User: The target is an Lrp/AsnC family transcriptional regulator from unclassified Lentisphaerota.

Target sequence: MAGPAIATRQPGPVPFVLAIFRDAHYCAARMTSMRKMDATDVRIAHHLGVDGRVSNRELARRLGISEGSVRQRLGRLIAQGVVRITAQANLESQPDSFLAIVAVKIDGRQLTDCARRIAKLPSVLTTMIVTGRHDLMAVILAPSRRTLVDFVTNELSTIPGVMDSETSIVLKSLDFWVDVAKMFPKERMHE

Starting nanobody: QVQLQESGGGLVQAGGSLRLSCAAAGRTFRLLAMGWFRQAPGKEREFVGTMNWESGSTYYADSVKGRFIISRDNAKNTVYLQMNSLKPEDTAVYYCAALPGFRGSLSFRRYWGQGTQVTVSS

Here is the predicted structure of the unmutated complex.
């Protein structure tokens, strides 16, 4: 998918997706302030993708650069939000959990607000604004069927701009890994 | 299709009470939820409260908790909104909403009623 660069500049009635790309000037400005990954940055990220615990010293050795250079580059990548190092859990370790894909149709004038509200809901792993019949896709991880039902009836349906949704409950996930913080959010840590 | 008819709106003084009702008519199907939204002049429609149709459990917006109570009559496919301790800020058109769904699926298309005016005078 082309990023914000496909944003429309035309006023008047636009498709829901193109209305989002009108805000692309904000998104493009923020992305332009992010420094692109050079070849060395990519090699650092690749090694971390294979082993997230590899030391800066070992990375330096493998790349033929100083440990200080690795530290500086990695620090920058994390600070800029280009790379994130977190613990992940295999979803198969949570056999009672429900993974669902929820496709949402949203009133065109409310897309940005609705998307932000949906992305912040406790069971939502990620939110994607999409083309096609729906305007948004949310991936939901609920610890029980009851939580999934409550999400639809008490969280999603309470947003007035949400016109309809189609929920697909995932019957089986293969090699699906989830950030531990999203699997066990702070709101449920005392349960 | 589901058709929703609200009733019970009107003028009431601050501190007063009012009971809204919403009857669902149309082809028989299972409901996931029924609930209430409102829209004040010049403002966006906002959530008031909802009832899960199978369990009967309720969920309310913070602005109305403790003052508004949702109940139902299953035999009449009717949901009610008891509004107590009304404030001028509660003045709005109140809309009933229904979420019909399919068993084993949490997909929905929301249906709206035509709305009923509630005016709370100071």
């Amino acid at each position: 998918m082309a990023g914000p660069a496909i944003a429309t500049r035309q006023p008047g009635p636009v498709p829901f997706v193109l209305a989002i790309f009108r805000d692309a000037h904000y998104c493009a400005a923020r992305m332009t302030s992010m420094r692109k990954m050079d070849a060395t940055d990519v090699r650092i990220a690749h090694h971390l993708g294979v082993d997230g615990r590899v030391s800066n010293r070992e990375l330096a050795r493998r790349l033929g650069i100083s440990e200080g250079s690795v530290r500086q580059r990695l620090g920058r990548l994390i600070a800029q939000g280009v790379v994130r190092i977190t613990a992940q859990a295999n979803l198969e370790s949570q056999p009672d959990s429900f993974l669902a894909i929820v496709a949402v149709k949203i009133d065109g004038r409310q897309l940005t607000d609705c998307a932000r509200r949906i992305a912040k809901l406790p069971s939502v792993l990620t939110t994607m604004i999409v083309t096609g019949r729906h305007d948004l896709m949310a991936v939901i991880l609920a610890p029980s069927r009851r939580t999934l039902v409550d999400f639809v009836t008490n969280e999603l349906s309470t947003i007035p701009g949400v016109m309809d949704s189609e929920t697909s409950i995932v019957l089986k996930s293969l090699d699906f890994w989830v950030d531990v913080a999203k699997m066990f959010p702070k709101e449920r840590m005392h349960e | 299709q589901v058709q929703l008819q609200e009733s019970g709106g009107g003028l009431v003084q601050a501190g007063g009470s009012l009971r809204l009702s919403c009857a669902a008519a149309g082809r028989t199907f299972r409901l996931l939820a029924m609930g209430w939204f409102r829209q004040a002049p010049g403002k966006e429609r906002e959530f008031v409260g909802t009832m899960n149709w199978e369990s009967g459990s309720t969920y309310y917006a913070d602005s109305v908790k403790g003052r508004f109570i949702i109940s139902r009559d299953n035999a009449k496919n009717t949901v009610y909104l008891q509004m107590n301790s009304l404030k001028p800020e509660d003045t709005a058109v109140y809309y009933c909403a229904a979420l019909p769904g399919f068993r084993g699926s949490l997909s929905f298309r929301r249906y709206w009623g035509q709305g009923t005016q509630v005016t709370v005078s100071s």

Advisor: All structures and changes in binding discussed here are computed, not measured.

User: The first design makes Leu106Val and Phe108Ser in the binder's CDR3, numbering each chain sequentially. Leu106 rests against the target's Leu148, Val149, Val152 and Thr167, and Phe108 against its Val152, Leu156, Ser157, Val162, Asp164 and Ser165. Would this pair make binding worse or better?

Advisor: Much worse, by prediction, and no reliable binding arrangement emerges. Both replacements shrink side chains that cover a largely hydrophobic patch, so lost packing is the likely cause, though their effects cannot be separated. The starting design remains the incumbent.

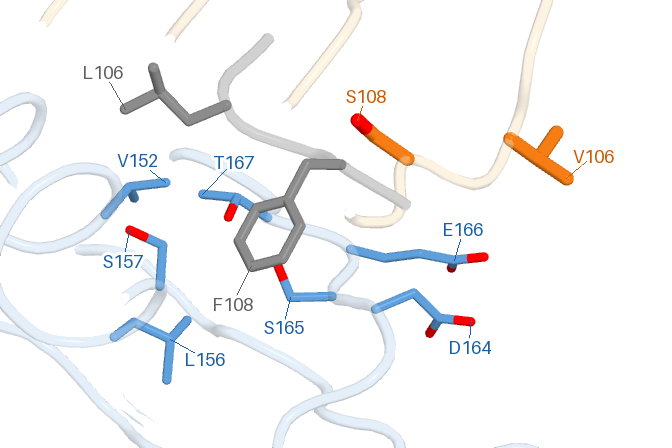
Leu106Val and Phe108Ser near target Val152, Leu156 and Thr167, with old side chains gray, new ones orange and target residues blue. These views use one predicted model apiece and draw its polar contacts as dashes; the discussion ignores those that don't recur across predictions.

User: Next come Leu106Tyr and Ser107Asp. Beside Leu106 and its hydrophobic patch, the binder's Ser107 touches target Glu166 and hydrogen-bonds to the backbone of target Thr167. What is the net effect?

Advisor: A large predicted loss in binding, with no trustworthy contacts to inspect. Tyrosine may be too bulky for the leucine's place, and aspartate may fit poorly where a small serine meets the target's strand.

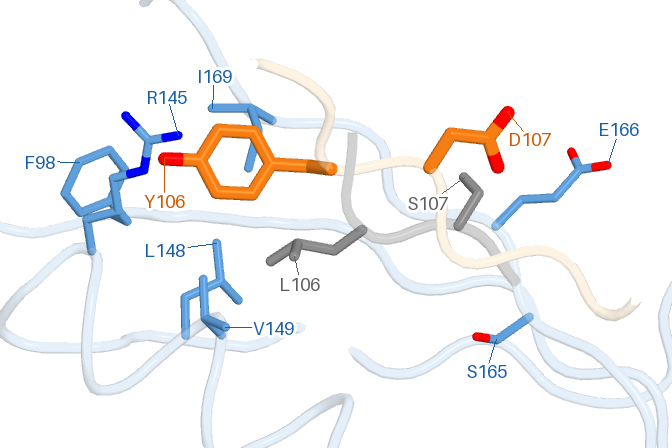
Leu106Tyr and Ser107Asp, with target Leu148, Val149 and Glu166.

User: The binder's Ser105 only grazes target Thr167, while Phe108 lies between a target helix and strand. After Ser105Tyr and Phe108His, how well does it bind?

Advisor: Probably far less well, and the prediction cannot place it with confidence. Histidine keeps a ring but is smaller and more polar, which may suit the target's Val152, Leu156 and Val162 poorly. The new tyrosine could also contribute.

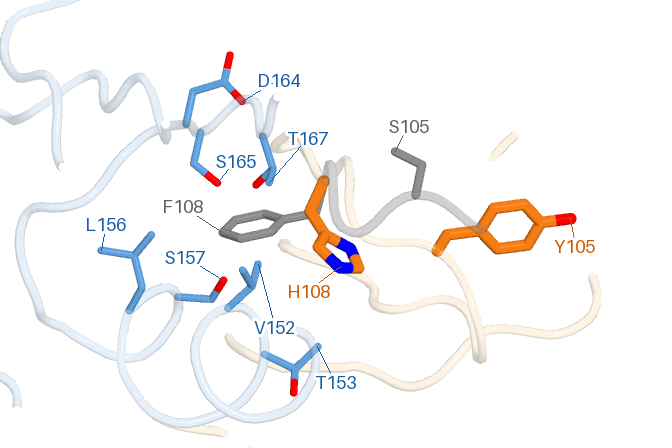
Ser105Tyr and Phe108His, with target Val152, Leu156 and Thr167.

User: Tyr59, in the binder's CDR2, leans on target Thr158. Is Tyr59Ser favorable or unfavorable?

Advisor: Neither; it looks neutral in the prediction. Serine makes no lasting contact with the target, which suggests that the tyrosine's contact contributes little. The replacement is not carried forward.

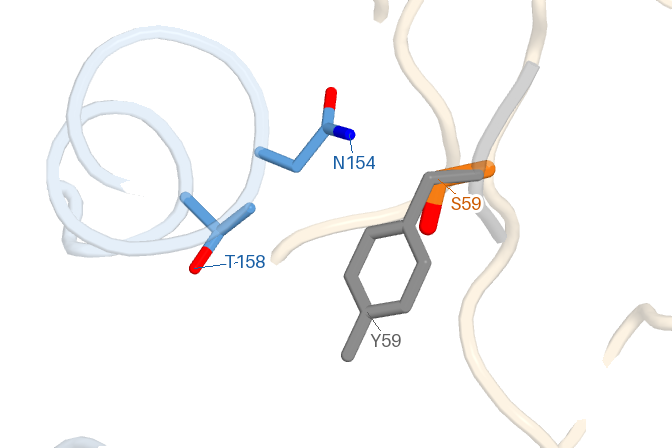
Tyr59Ser, with target Asn154 and Thr158.

User: Does Phe108Asn alone, replacing the ring that meets target Val152, Leu156 and Val162, do anything to binding?

Advisor: Yes, it is predicted to weaken it severely, leaving no dependable pose. This design isolates position 108, where a small polar amide probably cannot stand in for a broad ring against nonpolar side chains.

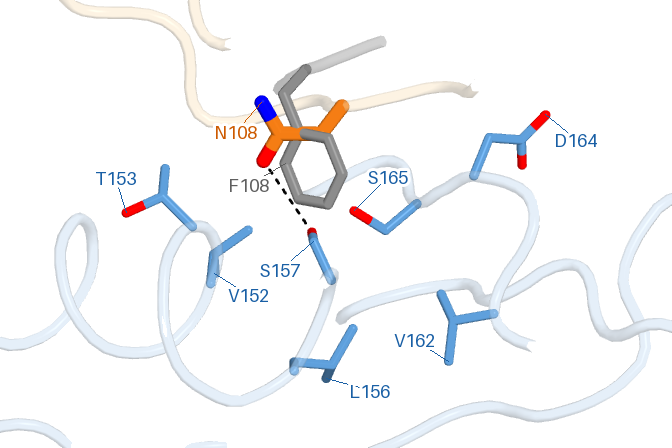
Phe108Asn, with target Val152, Leu156 and Val162.

User: What is the expected outcome of Ser107Arg relative to the incumbent? It replaces the serine that touches target Glu166 and bonds to the backbone of target Thr167.

Advisor: Binding is likely to be greatly impaired, and the binder finds no convincing placement. Arginine might seem a natural partner for a glutamate, but the serine's small size and hydrogen bond appear to matter more than an opposite charge.

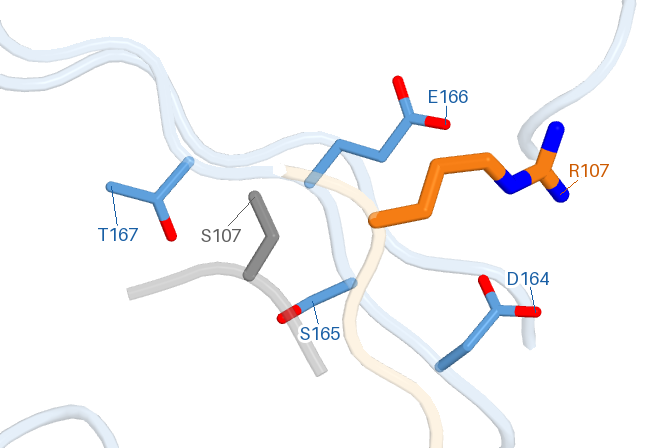
Ser107Arg, with target Asp164, Glu166 and Thr167.

User: Tyr59Phe and Phe108Ala alter the binder's contacts with target Thr158 and the hydrophobic patch, respectively. Would they make it worse or better at binding?

Advisor: Far worse, as modelled, with no reliable interface. Since position 59 tolerates even serine, the likelier cause is cutting the ring at 108 down to a methyl group, although this design does not isolate it.

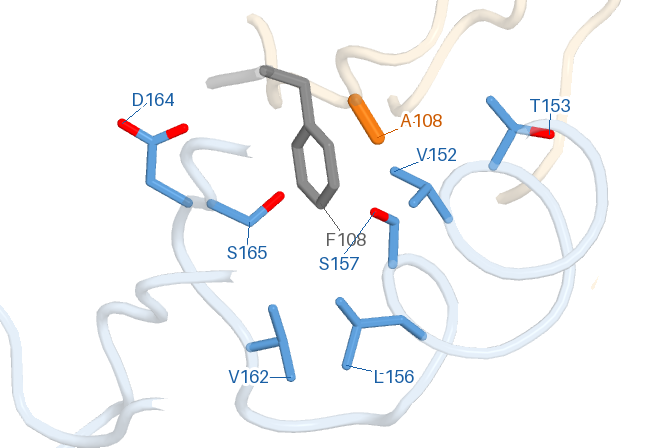
Phe108Ala, with target Val152, Leu156 and Val162.

User: Besides covering that patch, the binder's Phe108 pairs its backbone with that of target Ser165. What is the net effect of Phe108Trp?

Advisor: A predicted net gain in binding, and this design becomes the incumbent. Trp108 keeps the same packing partners and backbone pairing, and adds hydrogen bonds to target Ser165 and the backbone of target Val152. Elsewhere, the binder's Leu106 gains contact with target Ile169, while its Leu99 eases away from target Ser157. The indole probably suits this site because it offers both a larger hydrophobic face and a hydrogen-bond donor.

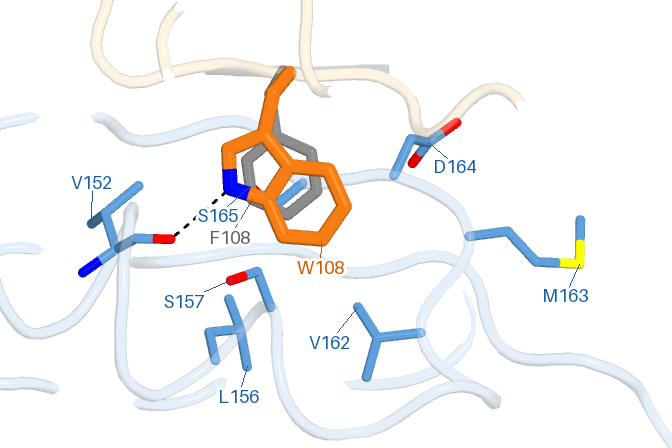
Phe108Trp, with target Val152, Leu156, Val162 and Ser165.

User: Ser107 still bonds to the backbone of target Thr167, and the binder's Arg110 bonds to the target backbone at Ser157, Ile159, Val162 and Met163. After Ser107Lys and Arg110Tyr, how well does the nanobody bind?

Advisor: Probably less well than before, and in a different predicted pose. Lys107 only brushes target Glu166, Thr167 and Ser168, while Tyr110 hydrogen-bonds to target Ser157. Tyrosine presumably cannot reproduce arginine's reach to several backbone oxygens, but the lost serine may matter too.

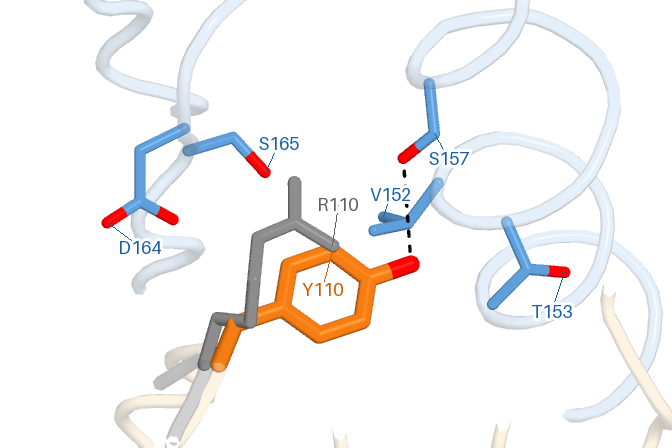
Arg110Tyr, with target Ser157, Asp164 and Ser165.

User: Gly101 in the binder's CDR3 has no persistent contact with the target. Is Gly101Asp favorable or unfavorable?

Advisor: Neither; the computed effect looks neutral. Asp101 finds no steady partner either. The binder's Leu32 and Asn52 pick up contacts with target Thr153, while its Leu106 loses target Ile169, with no evident net benefit. The incumbent keeps its glycine.

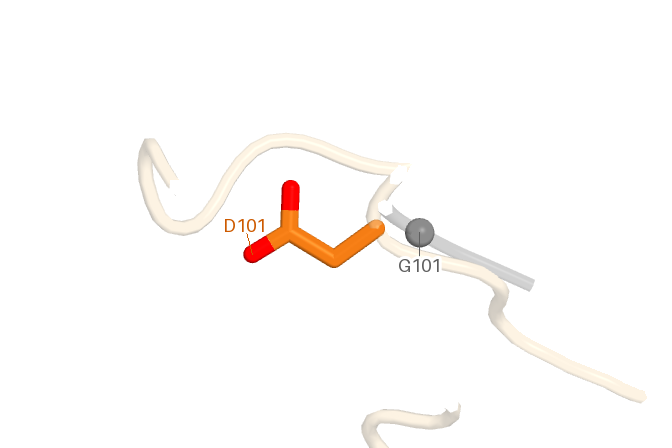
Gly101Asp, with no target residue close enough to be drawn.

User: Do Ser107Leu and Trp108Thr do anything to binding? They replace the serine bonded to target Thr167 and the indole lying against target Val152, Leu156 and Val162.

Advisor: Yes, they are expected to weaken it sharply, and no credible complex emerges. Leucine lacks the serine's hydroxyl, and threonine covers much less surface than tryptophan, so either change could undermine this stretch of CDR3.

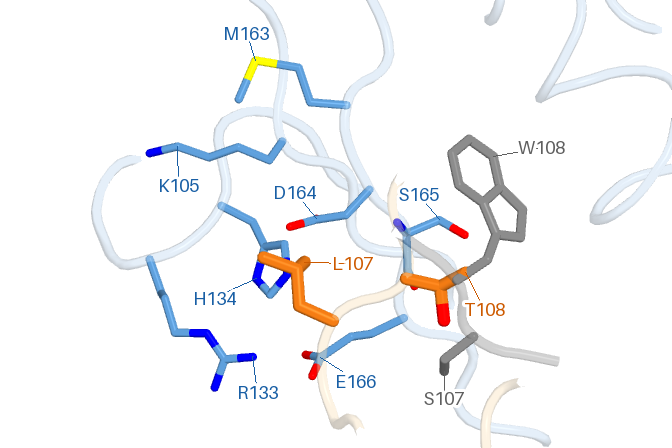
Ser107Leu and Trp108Thr, with target Asp164, Ser165 and Glu166.

User: Another design combines Ser107Arg with Arg109Tyr. Ser107 holds the backbone of target Thr167, and the binder's Arg109 forms a salt bridge with target Asp164. What outcome is expected relative to the incumbent?

Advisor: Likely much impaired, with the binder's position left uncertain. Tyrosine cannot keep the salt bridge, but Ser107Arg alone is already very damaging in the starting design, so this says little about position 109.

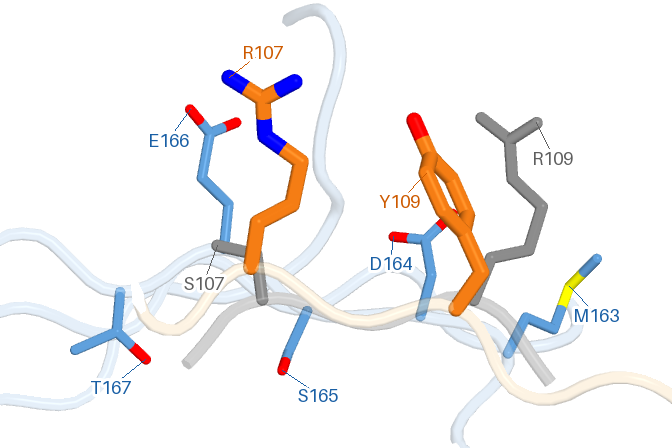
Ser107Arg and Arg109Tyr, with target Asp164, Glu166 and Thr167.

User: The binder's Leu99 lightly touches target Thr153 and Ser157, and Ser107 has its bond to target Thr167. Would Leu99Lys with Ser107Tyr make binding worse or better?

Advisor: Much worse, according to the prediction, which yields no firm pose. That fits the idea that position 107 has little room for anything larger than serine, although the new charge at 99 may share the responsibility.

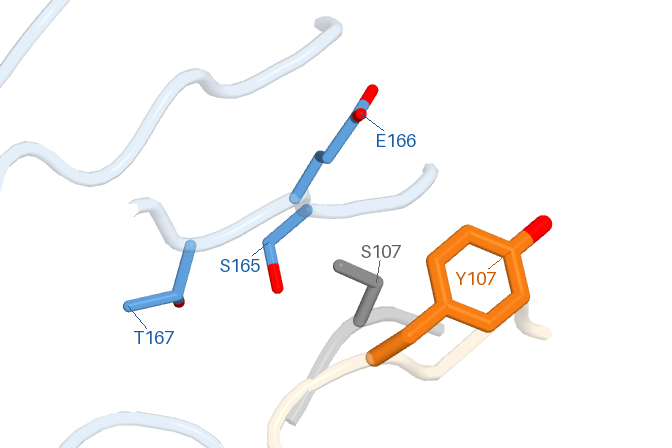
Ser107Tyr, with target Ser165, Glu166 and Thr167.

User: Ala33, in the binder's CDR1, just reaches target Thr153. What is the net effect of Ala33Arg?

Advisor: Essentially no net effect is predicted, so the incumbent stays. Arg33 lies against target Thr153 and hydrogen-bonds to target Asn154. The cost of ordering and partly desolvating a long, charged side chain may cancel what those contacts offer.

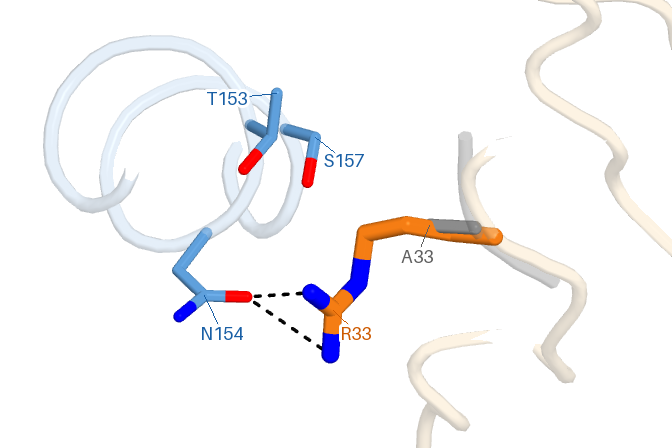
Ala33Arg, with target Thr153, Asn154 and Ser157.

User: In the incumbent, Ala33 skims target Thr153 and Tyr59 has no stable target contact. After Ala33Glu and Tyr59Lys, how well does it bind?

Advisor: Probably far less well, with no well-defined complex predicted. Each position tolerates a different replacement on its own, and their sparse contacts do not explain this loss.

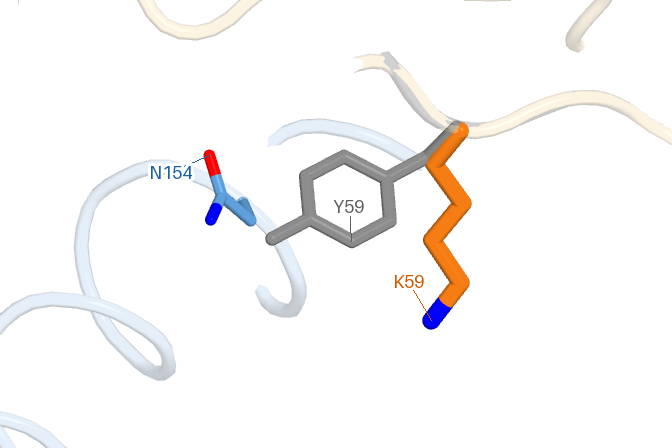
Tyr59Lys, with target Asn154.

User: The binder's Leu32, in CDR1, makes glancing contact with target Thr153, while Arg109 pairs with target Asp164. Are Leu32Asn and Arg109Asn together favorable or unfavorable?

Advisor: Strongly unfavorable in the prediction, and the new contacts cannot be read reliably. Losing the salt bridge is a plausible reason, since asparagine is short and uncharged, but neither replacement is examined alone.

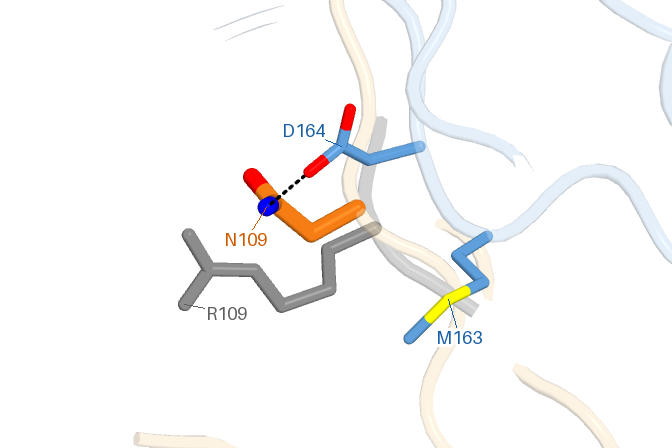
Arg109Asn, with target Met163 and Asp164.

User: Neither Pro100 nor Phe102 in the binder's CDR3 touches the target consistently. Do Pro100Ile and Phe102Lys do anything to binding?

Advisor: Yes, they are predicted to strengthen it, and both join Trp108 in the new incumbent. Lys102 forms salt bridges with target Asp164 and Glu166, despite lying near the like charge of target Arg133. Ile100 has no steady target contact. The binder's Leu99 settles back against target Ser157, and its Leu106 loses target Ile169.

Pairing with the acidic strand is a likely source of the gain, but removing proline could also let the loop adjust, so the credit belongs to the pair.

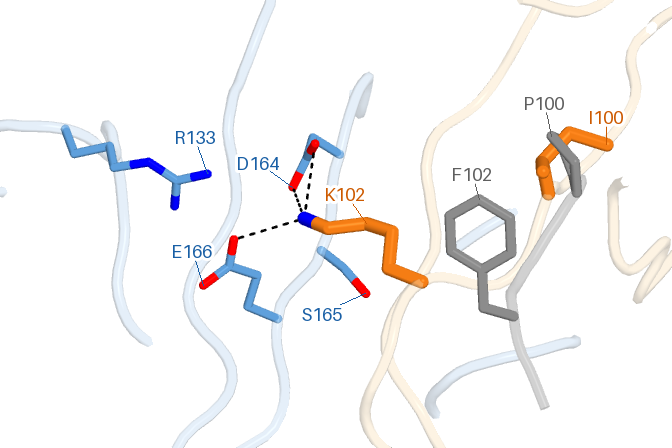
Pro100Ile and Phe102Lys, with target Arg133, Asp164 and Glu166.

User: Glu54Asp in CDR2 and Ile100Val in CDR3 each shorten a binder side chain that has no regular target partner. What is the expected outcome relative to the incumbent?

Advisor: Likely comparable. Neither new residue engages the target steadily, and both keep the chemical character of the old one, which may be why so little changes. Neither is carried forward.

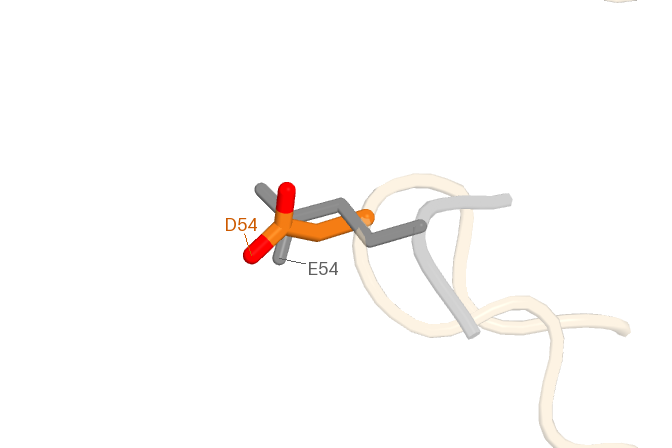
Glu54Asp, with no target residue near enough to be shown.

User: Which design is best overall?

Advisor: The one carrying Pro100Ile, Phe102Lys and Phe108Trp. It is predicted to bind far better than the starting nanobody, and its interface is modelled with confidence.

Final sequence: QVQLQESGGGLVQAGGSLRLSCAAAGRTFRLLAMGWFRQAPGKEREFVGTMNWESGSTYYADSVKGRFIISRDNAKNTVYLQMNSLKPEDTAVYYCAALIGKRGSLSWRRYWGQGTQVTVSS

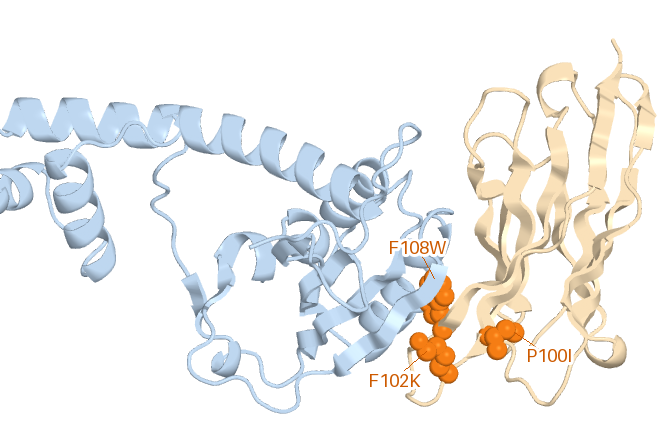
The whole final complex, with the target pale blue, the binder pale orange and the side chains that differ from the start as orange spheres.

User: What does this target want from a binder?

Advisor: The predictions favor a CDR3 that hydrogen-bonds along the target's strand from Met163 to Thr167 while covering the neighboring hydrophobic helix surface. The clearest preferences are a large aromatic at binder position 108, with tryptophan ahead of phenylalanine, and a small serine at 107 to bond with the target backbone.

Evidence from paired replacements is less direct, but supports leucine at 106 against target Leu148, Val149 and Val152, and arginine at 110 for the target backbone at Ser157, Ile159 and Val162. It also supports lysine at 102 facing target Asp164 and Glu166, accompanied by isoleucine or valine at 100. The binder's framework residues Phe37, Arg45, Phe47 and Trp112 cover the area around target Thr158 and Pro160, though their importance is untested.

The predictions argue against small or strongly polar side chains at 108 and bulky or charged ones at 107, and they suggest caution in removing the binder's Arg109 or Arg110. Extra contacts around target Thr153 and Asn154 bring no clear predicted gain, so preserving the fit of CDR3 comes first.